# Shaping a minibinder for an acyl dehydratase

How can a small protein cover a surface that mixes oily side chains, charges and the exposed backbone of a β-strand? Burying nonpolar surface is favorable, but each polar group shut away from water needs a new partner. That is the problem at this site on an acyl dehydratase from Acetobacteraceae.

The target sequence: MMRDDALPEVSLLVDRAAILAYAAITDDFNPLHVDEAFAAGTPYGRPIAHGMLSLNLVWQSLRRAFGDAVPIALEVRFVRPVLQDTRVTAGGRRRAGDDGYEVWVRDAEGQDVIRGLAWPGVGGGRDA

The starting minibinder, 94 residues long: DEDDKEYLKLLLNLPDAKEIAKSLNAKMTAAIEKGLKEIDIDATPKDGEEADLYIVAANRWSSYAFADGNEIRISIRNEGNKFRIRFRIEKKKQ

Here is the predicted structure of the unmutated complex.
Amino acid sequence: MMRDDALPEVSLLVDRAAILAYAAITDDFNPLHVDEAFAAGTPYGRPIAHGMLSLNLVWQSLRRAFGDAVPIALEVRFVRPVLQDTRVTAGGRRRAGDDGYEVWVRDAEGQDVIRGLAWPGVGGGRDA
Amino acid sequence: DEDDKEYLKLLLNLPDAKEIAKSLNAKMTAAIEKGLKEIDIDATPKDGEEADLYIVAANRWSSYAFADGNEIRISIRNEGNKFRIRFRIEKKKQ
Repeated sequence: MMRDDALPEVSLLVDRAAILAYAAITDDFNPLHVDEAFAAGTPYGRPIAHGMLSLNLVWQSLRRAFGDAVPIALEVRFVRPVLQDTRVTAGGRRRAGDDGYEVWVRDAEGQDVIRGLAWPGVGGGRDA
Repeated sequence: DEDDKEYLKLLLNLPDAKEIAKSLNAKMTAAIEKGLKEIDIDATPKDGEEADLYIVAANRWSSYAFADGNEIRISIRNEGNKFRIRFRIEKKKQ
């Protein structure tokens, strides 16, 4: 039952264990995510999380707000990678002027990792 | 923290996510090898499946996104009785 303007926050410390668990679930062992020596040679300097790990936090926020039975349309962009050992928080807020929600994933400094929009109860999401 | 453990527990307990991920990874890899900048996946749950399996499983392109200055856009929506996930690769503009 959704009554508030703000979505429930969902946080995760994206440490090495979280990244390796996600790699195992998704069968995605790209060295950018899992190989610290390889990552040291990239512009990031450390492994980065799989982008969908962050999107799943948004999805969990929406599921906590609306439950499993409500269809949800979602449009997101990955705008910044998540370095290993970064805490990120998914959240959102109802937009003025329609039934949609602004959604995000942010690091501890408030920088967006994901930006997006969600429309709960909209089966088609045709204009998203 | 407790929310962290609960989230990871949920991911680890999704049945069949790995098998779905293998199938989707092959499809995504093929699309990348063809130079496609977009893929549209029918993620409609079969009887007994949760839609969340496909959102967890459909991961491969995000690794690609942060290589070579790319940005990924993801659209998740219902279209009639189908549940669809679309991935689009776009170049970051500076």

All structures and changes in binding described here come from computation, with nothing measured in a laboratory. Each variant is made from, and compared with, the best design so far, called the working design. Mutations are always in the binder.

## 1. A58L and N59Q

What happens if A58L and N59Q enlarge two neighbors at the start of helix 4? The variant is a poorer predicted binder and is set aside. L58 packs more fully against target M52, but Q59 loses the hydrogen bond that N59 makes to target D28. Glutamine's extra carbon may misplace the same amide group.

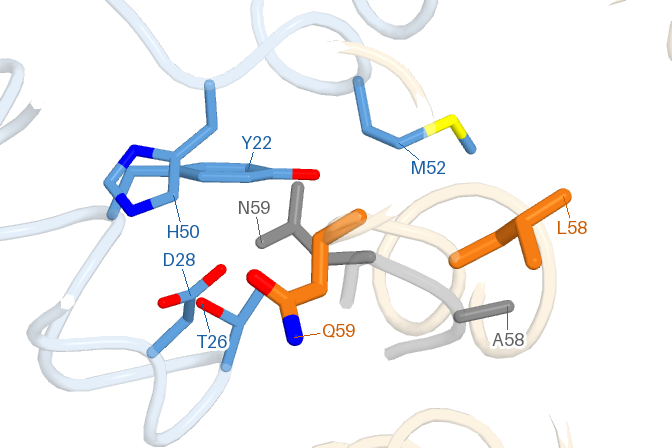
N59Q and A58L near target D28 and M52, with old side chains gray, new ones orange and target residues blue. Dashes in these pictures mark polar contacts in a single prediction; the description keeps to bonds found in a majority of the models.

## 2. V56A, S63T and I74V

How do V56A in helix 3, S63T in helix 4 and I74V in strand 2 fare? The calculation favors them, and this becomes the working design. A56 and V74 keep their backbone hydrogen bonds to target Y22 and V76. T63 gives up a bond to target D28, but keeps one to H33 and packs against it. Binder F87 now reaches target M52, so perhaps the trimmed side chains allow a closer fit.

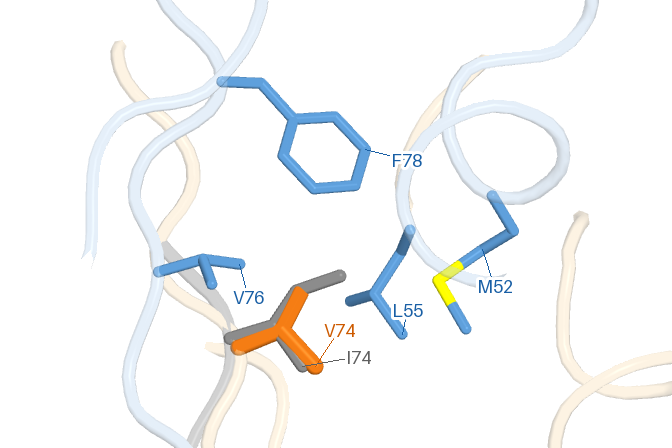
I74V beside target M52, L55, V76 and F78.

## 3. D3A, L11M and F87Y

What about D3A and L11M in helix 1, with F87Y in strand 3? By the model, this variant is far less likely to bind. M11 holds target I25 but loses Y22, and Y87 leaves target M52. Tyrosine's hydroxyl may be unwelcome in that nonpolar spot, although its effect is not isolated.

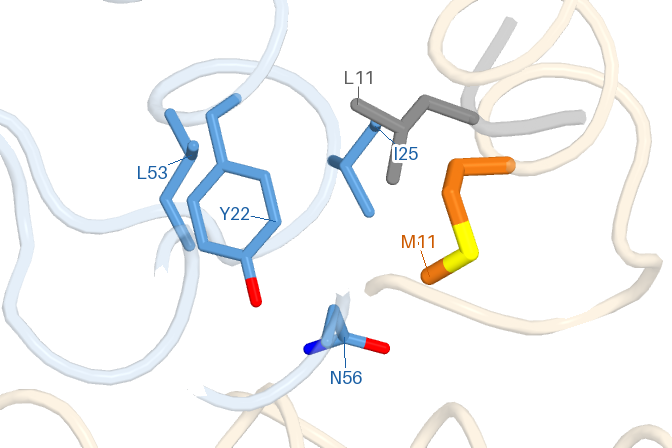
L11M near target Y22 and I25.

## 4. I55M, A58V and F66Y

Suppose I55M in helix 3 joins the loop mutations A58V and F66Y: what follows? The combination is computed to be unfavorable. Y66 adds packing against target R80 and P81, while V58 only grazes target M52. M55 stays on target W59 but loses a backbone hydrogen bond to N56. Wider contact in one place evidently need not improve the whole.

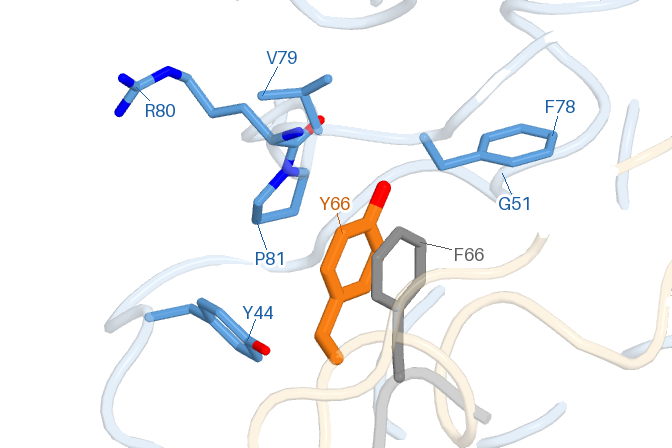
F66Y beside target F78, R80 and P81.

## 5. E38T, I72V and R77M

What comes of E38T in strand 1, with I72V and R77M in strand 2? They give a better predicted binder, and all three are carried forward. Position 72 trades a backbone hydrogen bond with target F78 for packing against it. Position 38 has no lasting target contact and position 77 hardly any, so the contacts leave this gain largely unexplained.

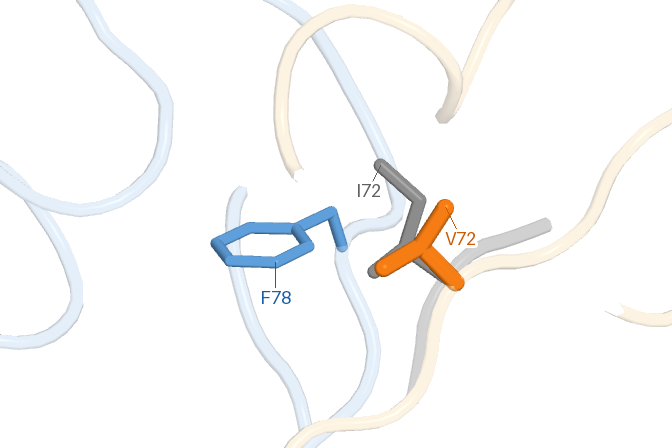
I72V next to target F78.

## 6. F66L, M77S and F83Y

How does the design respond to F66L, M77S and, in strand 3, F83Y? It is disfavored by the calculation. In the working design, F66 lies across target F78, V79, R80 and P81, whereas L66 merely brushes F78. New contacts from S77 to target A73 and from Y83 to target W59 apparently do not compensate.

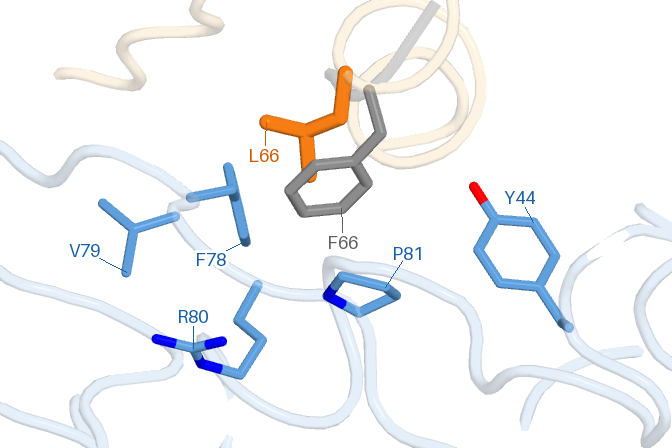
F66L near target F78, V79, R80 and P81.

## 7. Y7F, N59R and F66Y

And if Y7F removes a hydroxyl from helix 1, F66Y adds one and N59R introduces a charge? Binding becomes far less likely by the model, which finds no reliable pose. N59 fits among target T26, H50 and M52, bonding to D28 and the M52 backbone. Arginine may be too long for that niche, but there are no trustworthy new contacts to check.

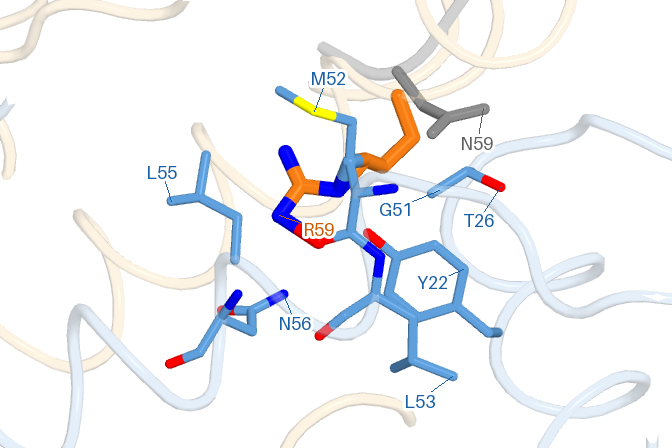
N59R with target Y22, T26 and M52.

## 8. I55N, A65Y and V74S

What do three polar groups, brought by I55N, A65Y and V74S, do here? The calculation strongly disfavors them and cannot place the binder with confidence. All replace nonpolar contacts: I55 on target W59, A65 of helix 4 on target F78, and V74 on target M52, L55 and F78. Lost hydrophobic packing and crowding by tyrosine are both plausible causes.

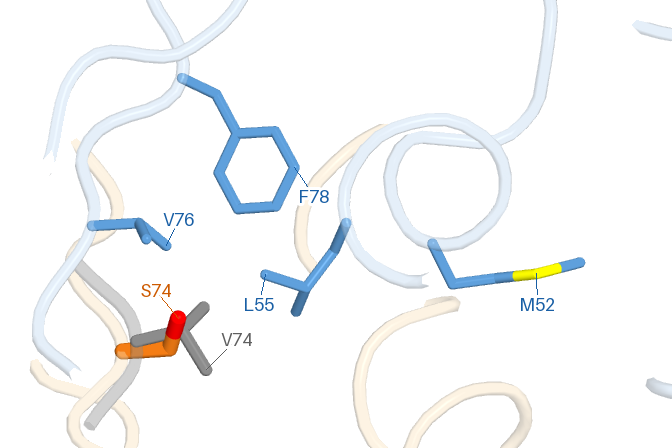
V74S with target M52, L55, V76 and F78.

## 9. Y7R, L8F and A21R

Where do Y7R and L8F in helix 1, plus A21R in helix 2, lead? They lead to a much poorer predicted binder. R7 loses target Q60, and F8 leaves leucine's place on target Y22 and I25, only skimming N56. R21 adds contact with target I25, but helix 1 seems to have lost its seat.

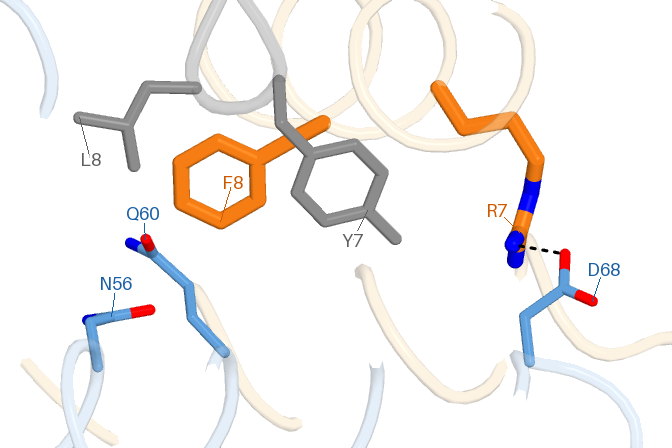
L8F and Y7R near target N56, Q60 and D68, with the old binder overlaid on the new pose.

## 10. D52N, N59Q and R73T

What if D52N in helix 3 and R73T in strand 2 remove charges, alongside N59Q? The result is computed to be highly unfavorable. N52 lacks aspartate's salt bridge to target R63 and its hydrogen bonds to W59 and Q60, and Q59 again fails to bond to target D28. T73 removes a positive charge from beside target R77, but any relief appears to be outweighed.

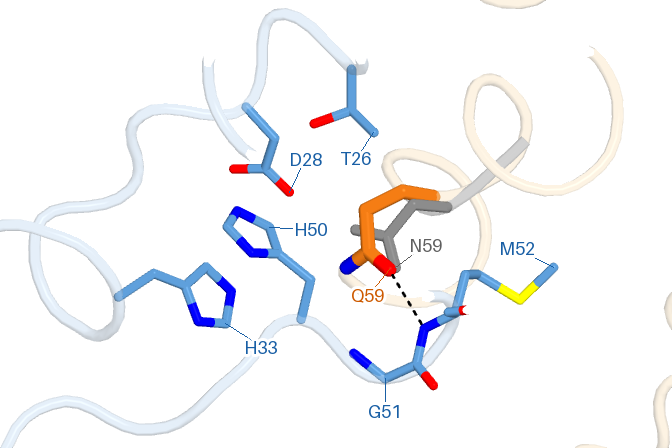
N59Q among target T26, D28, H50, G51 and M52.

## 11. D4A and N59Q

How does N59Q fare when paired with D4A in helix 1? This variant is much less likely to bind, by the model. Q59 retains its packing but loses the hydrogen bonds to target D28 and the M52 backbone. Position 4 swaps a salt bridge with target R64 for packing on target L12. Either polar loss could contribute.

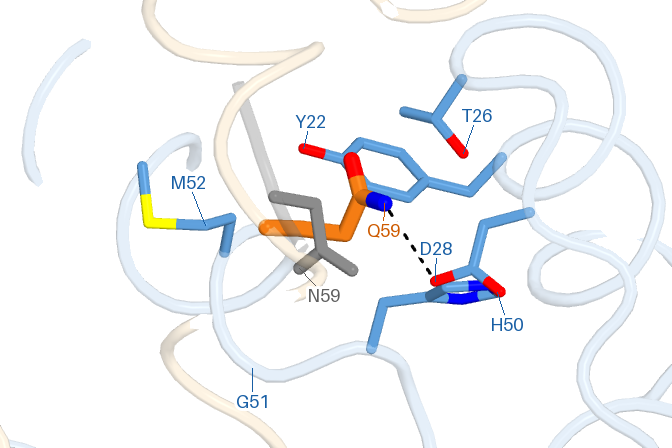
N59Q beside target T26, D28, H50 and M52.

## 12. F66V, S75Y and R86K

What is the effect of F66V, with S75Y in strand 2 and R86K in strand 3? The set is heavily disfavored by the calculation. Y75 gains a hydrogen bond to target E75, and K86 stays peripheral. V66, however, has no lasting contact, and binder S62 and A65 lose target G51 and F78. The ring at 66 may help hold helix 4 in place.

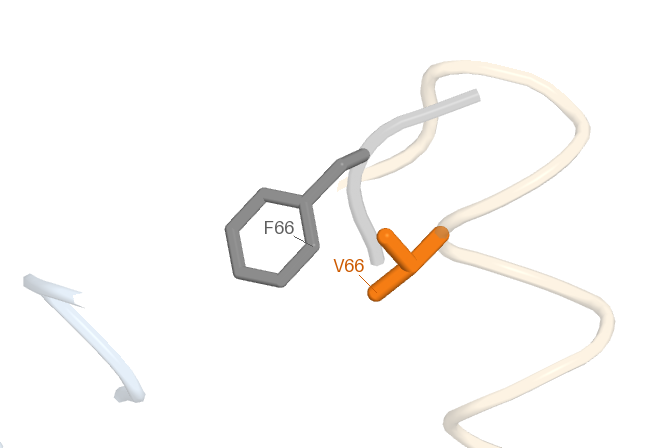
F66V, with the old binder overlaid on the new pose and no target residue close enough to draw.

## 13. I55Y and T63S

What happens when I55Y introduces a ring and T63S restores the original serine? Predicted binding is far poorer, and no dependable pose emerges. Serine at 63 is compatible with a pose in the starting design, so suspicion falls on tyrosine, which may not fit where isoleucine meets target W59.

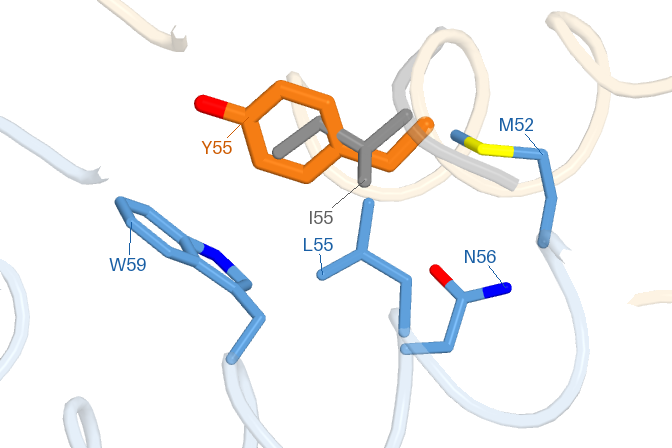
I55Y with target M52, L55, N56 and W59.

## 14. D4W, S62L and F66W

How is the added bulk of D4W, S62L and F66W received? The calculation rates it about the same, and the working design stays. W4 packs on target L12, Y22, L53 and L57, while W66 keeps phenylalanine's contacts and bonds to target Y44. Against that, position 4 loses its salt bridge to target R64, and position 62 in helix 4 its bond to the target G51 backbone. Gains and losses may cancel.

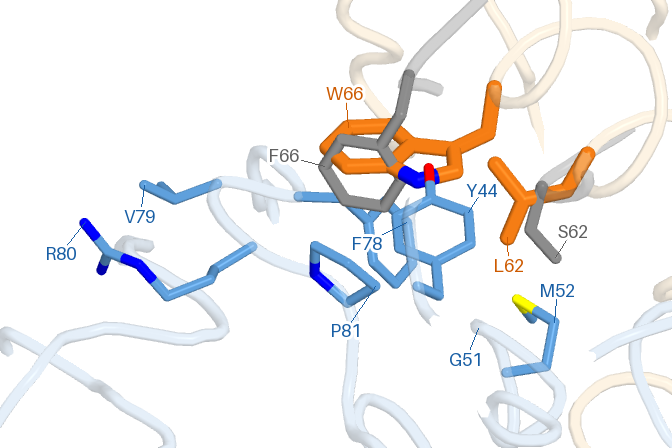
F66W and S62L near target Y44, G51, M52 and F78.

## 15. F66E, V74Q and I76L

What of F66E in the loop, with V74Q and I76L along strand 2? They are computed to be very unfavorable, and the pose is uncertain. F66 and V74 both cover target F78, and I76 rests on target W59 and L74. A carboxylate and an amide are probably costly to bury there, while leucine's share cannot be separated.

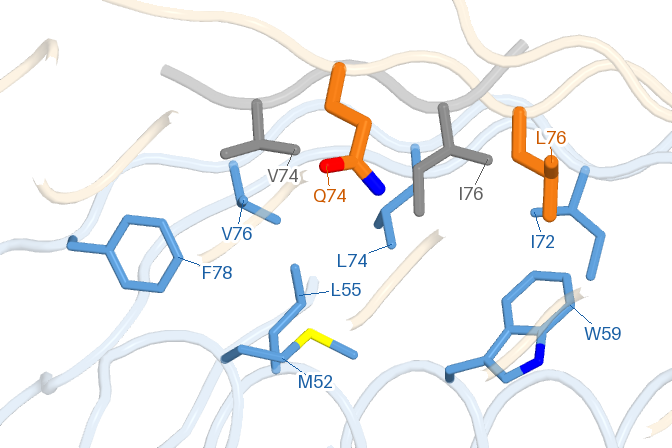
V74Q and I76L with target L55, W59, L74 and F78.

## 16. D3S and N78Q

Do D3S in helix 1 and N78Q in strand 2 change anything? The pair is more likely to bind, by the model, and both enter the working design. Q78 keeps its contacts with target P71 and the I72 backbone, but loses backbone pairing with G123 and G124. Position 3 has no lasting contact either way. Binder K5 gains packing on target A18, yet the contacts offer no clear explanation.

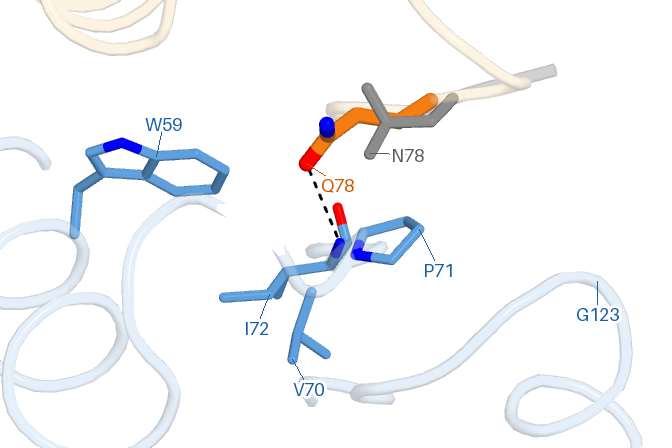
N78Q near target P71, I72 and G123.

## 17. N59Q, F66L and M77E

How do N59Q, F66L and M77E behave in this background? They make a far poorer predicted binder. Q59 bonds to the backbone of target G51 and M52 but not to D28, and L66 loses the whole target stretch from F78 to P81. Both echo earlier variants, while E77 only grazes target I72 and A73.

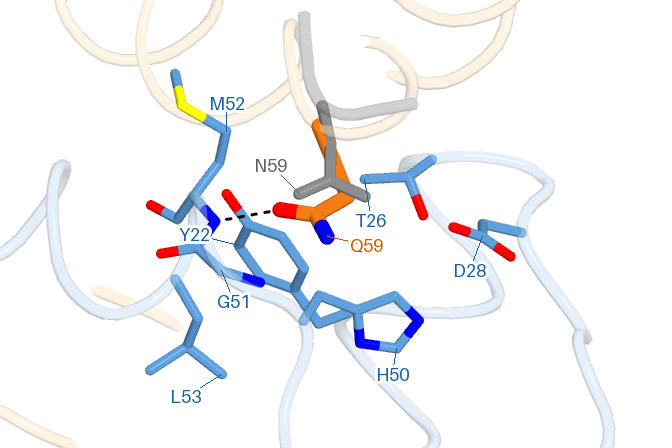
N59Q with target D28, H50, G51 and M52.

## 18. K5R and M77E

What if M77E comes with K5R in helix 1 instead? The calculation strongly disfavors this pair. R5 keeps the salt bridge to target D15 and trades packing on A18 for a bond to the L13 backbone. E77 scarcely meets the target, though binder L8, K22 and A57 lose contacts with target A21, D27 and I25. Glutamate at 77 is suspect in this variant and the previous one, but is never tested alone.

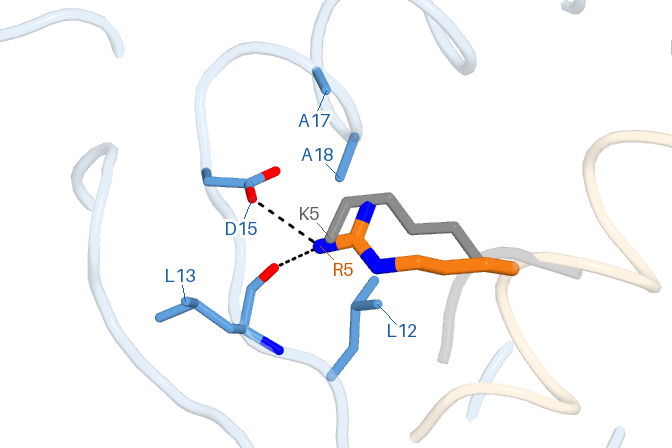
K5R near target L13, D15 and A18.

## What does this target want?

The best design overall is variant 16, a far better predicted binder than the start, with a confidently modelled interface. It carries D3S, E38T, V56A, S63T, I72V, I74V, R77M and N78Q.

Its sequence: DESDKEYLKLLLNLPDAKEIAKSLNAKMTAAIEKGLKTIDIDATPKDGEEADLYIAAANRWSTYAFADGNEVRVSIMQEGNKFRIRFRIEKKKQ

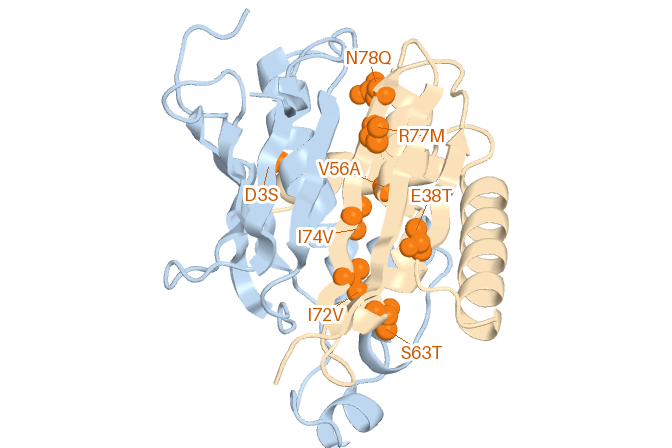
The final complex, with the target pale blue, the binder pale orange and side chains that differ from the start as orange spheres.

The predictions favor a binder strand paired with the target's backbone at L74 and V76, flanked by compact nonpolar side chains. Binder V72 and V74 cover target F78, and binder I55 and I76 meet target W59. On the helical side, leucines at binder positions 8, 11 and 12 gather around target I25. Position 66 appears to need an aromatic ring to span target F78 to P81, with phenylalanine retained and tryptophan tolerated in one combination.

Among polar contacts, the favored designs keep asparagine at 59 for target D28, aspartate at 52 for target R63 and W59, and serine at 62 for the target G51 backbone.

The calculations argue against longer side chains at 59, polar ones at 74, nonaromatic ones at 66, glutamate at 77 and the replacements tried for I55. Because the mutations come in groups, each of these lessons is an inference. Overall, the predictions favor modest adjustments around the main contacts, with the anchoring chemistry left intact.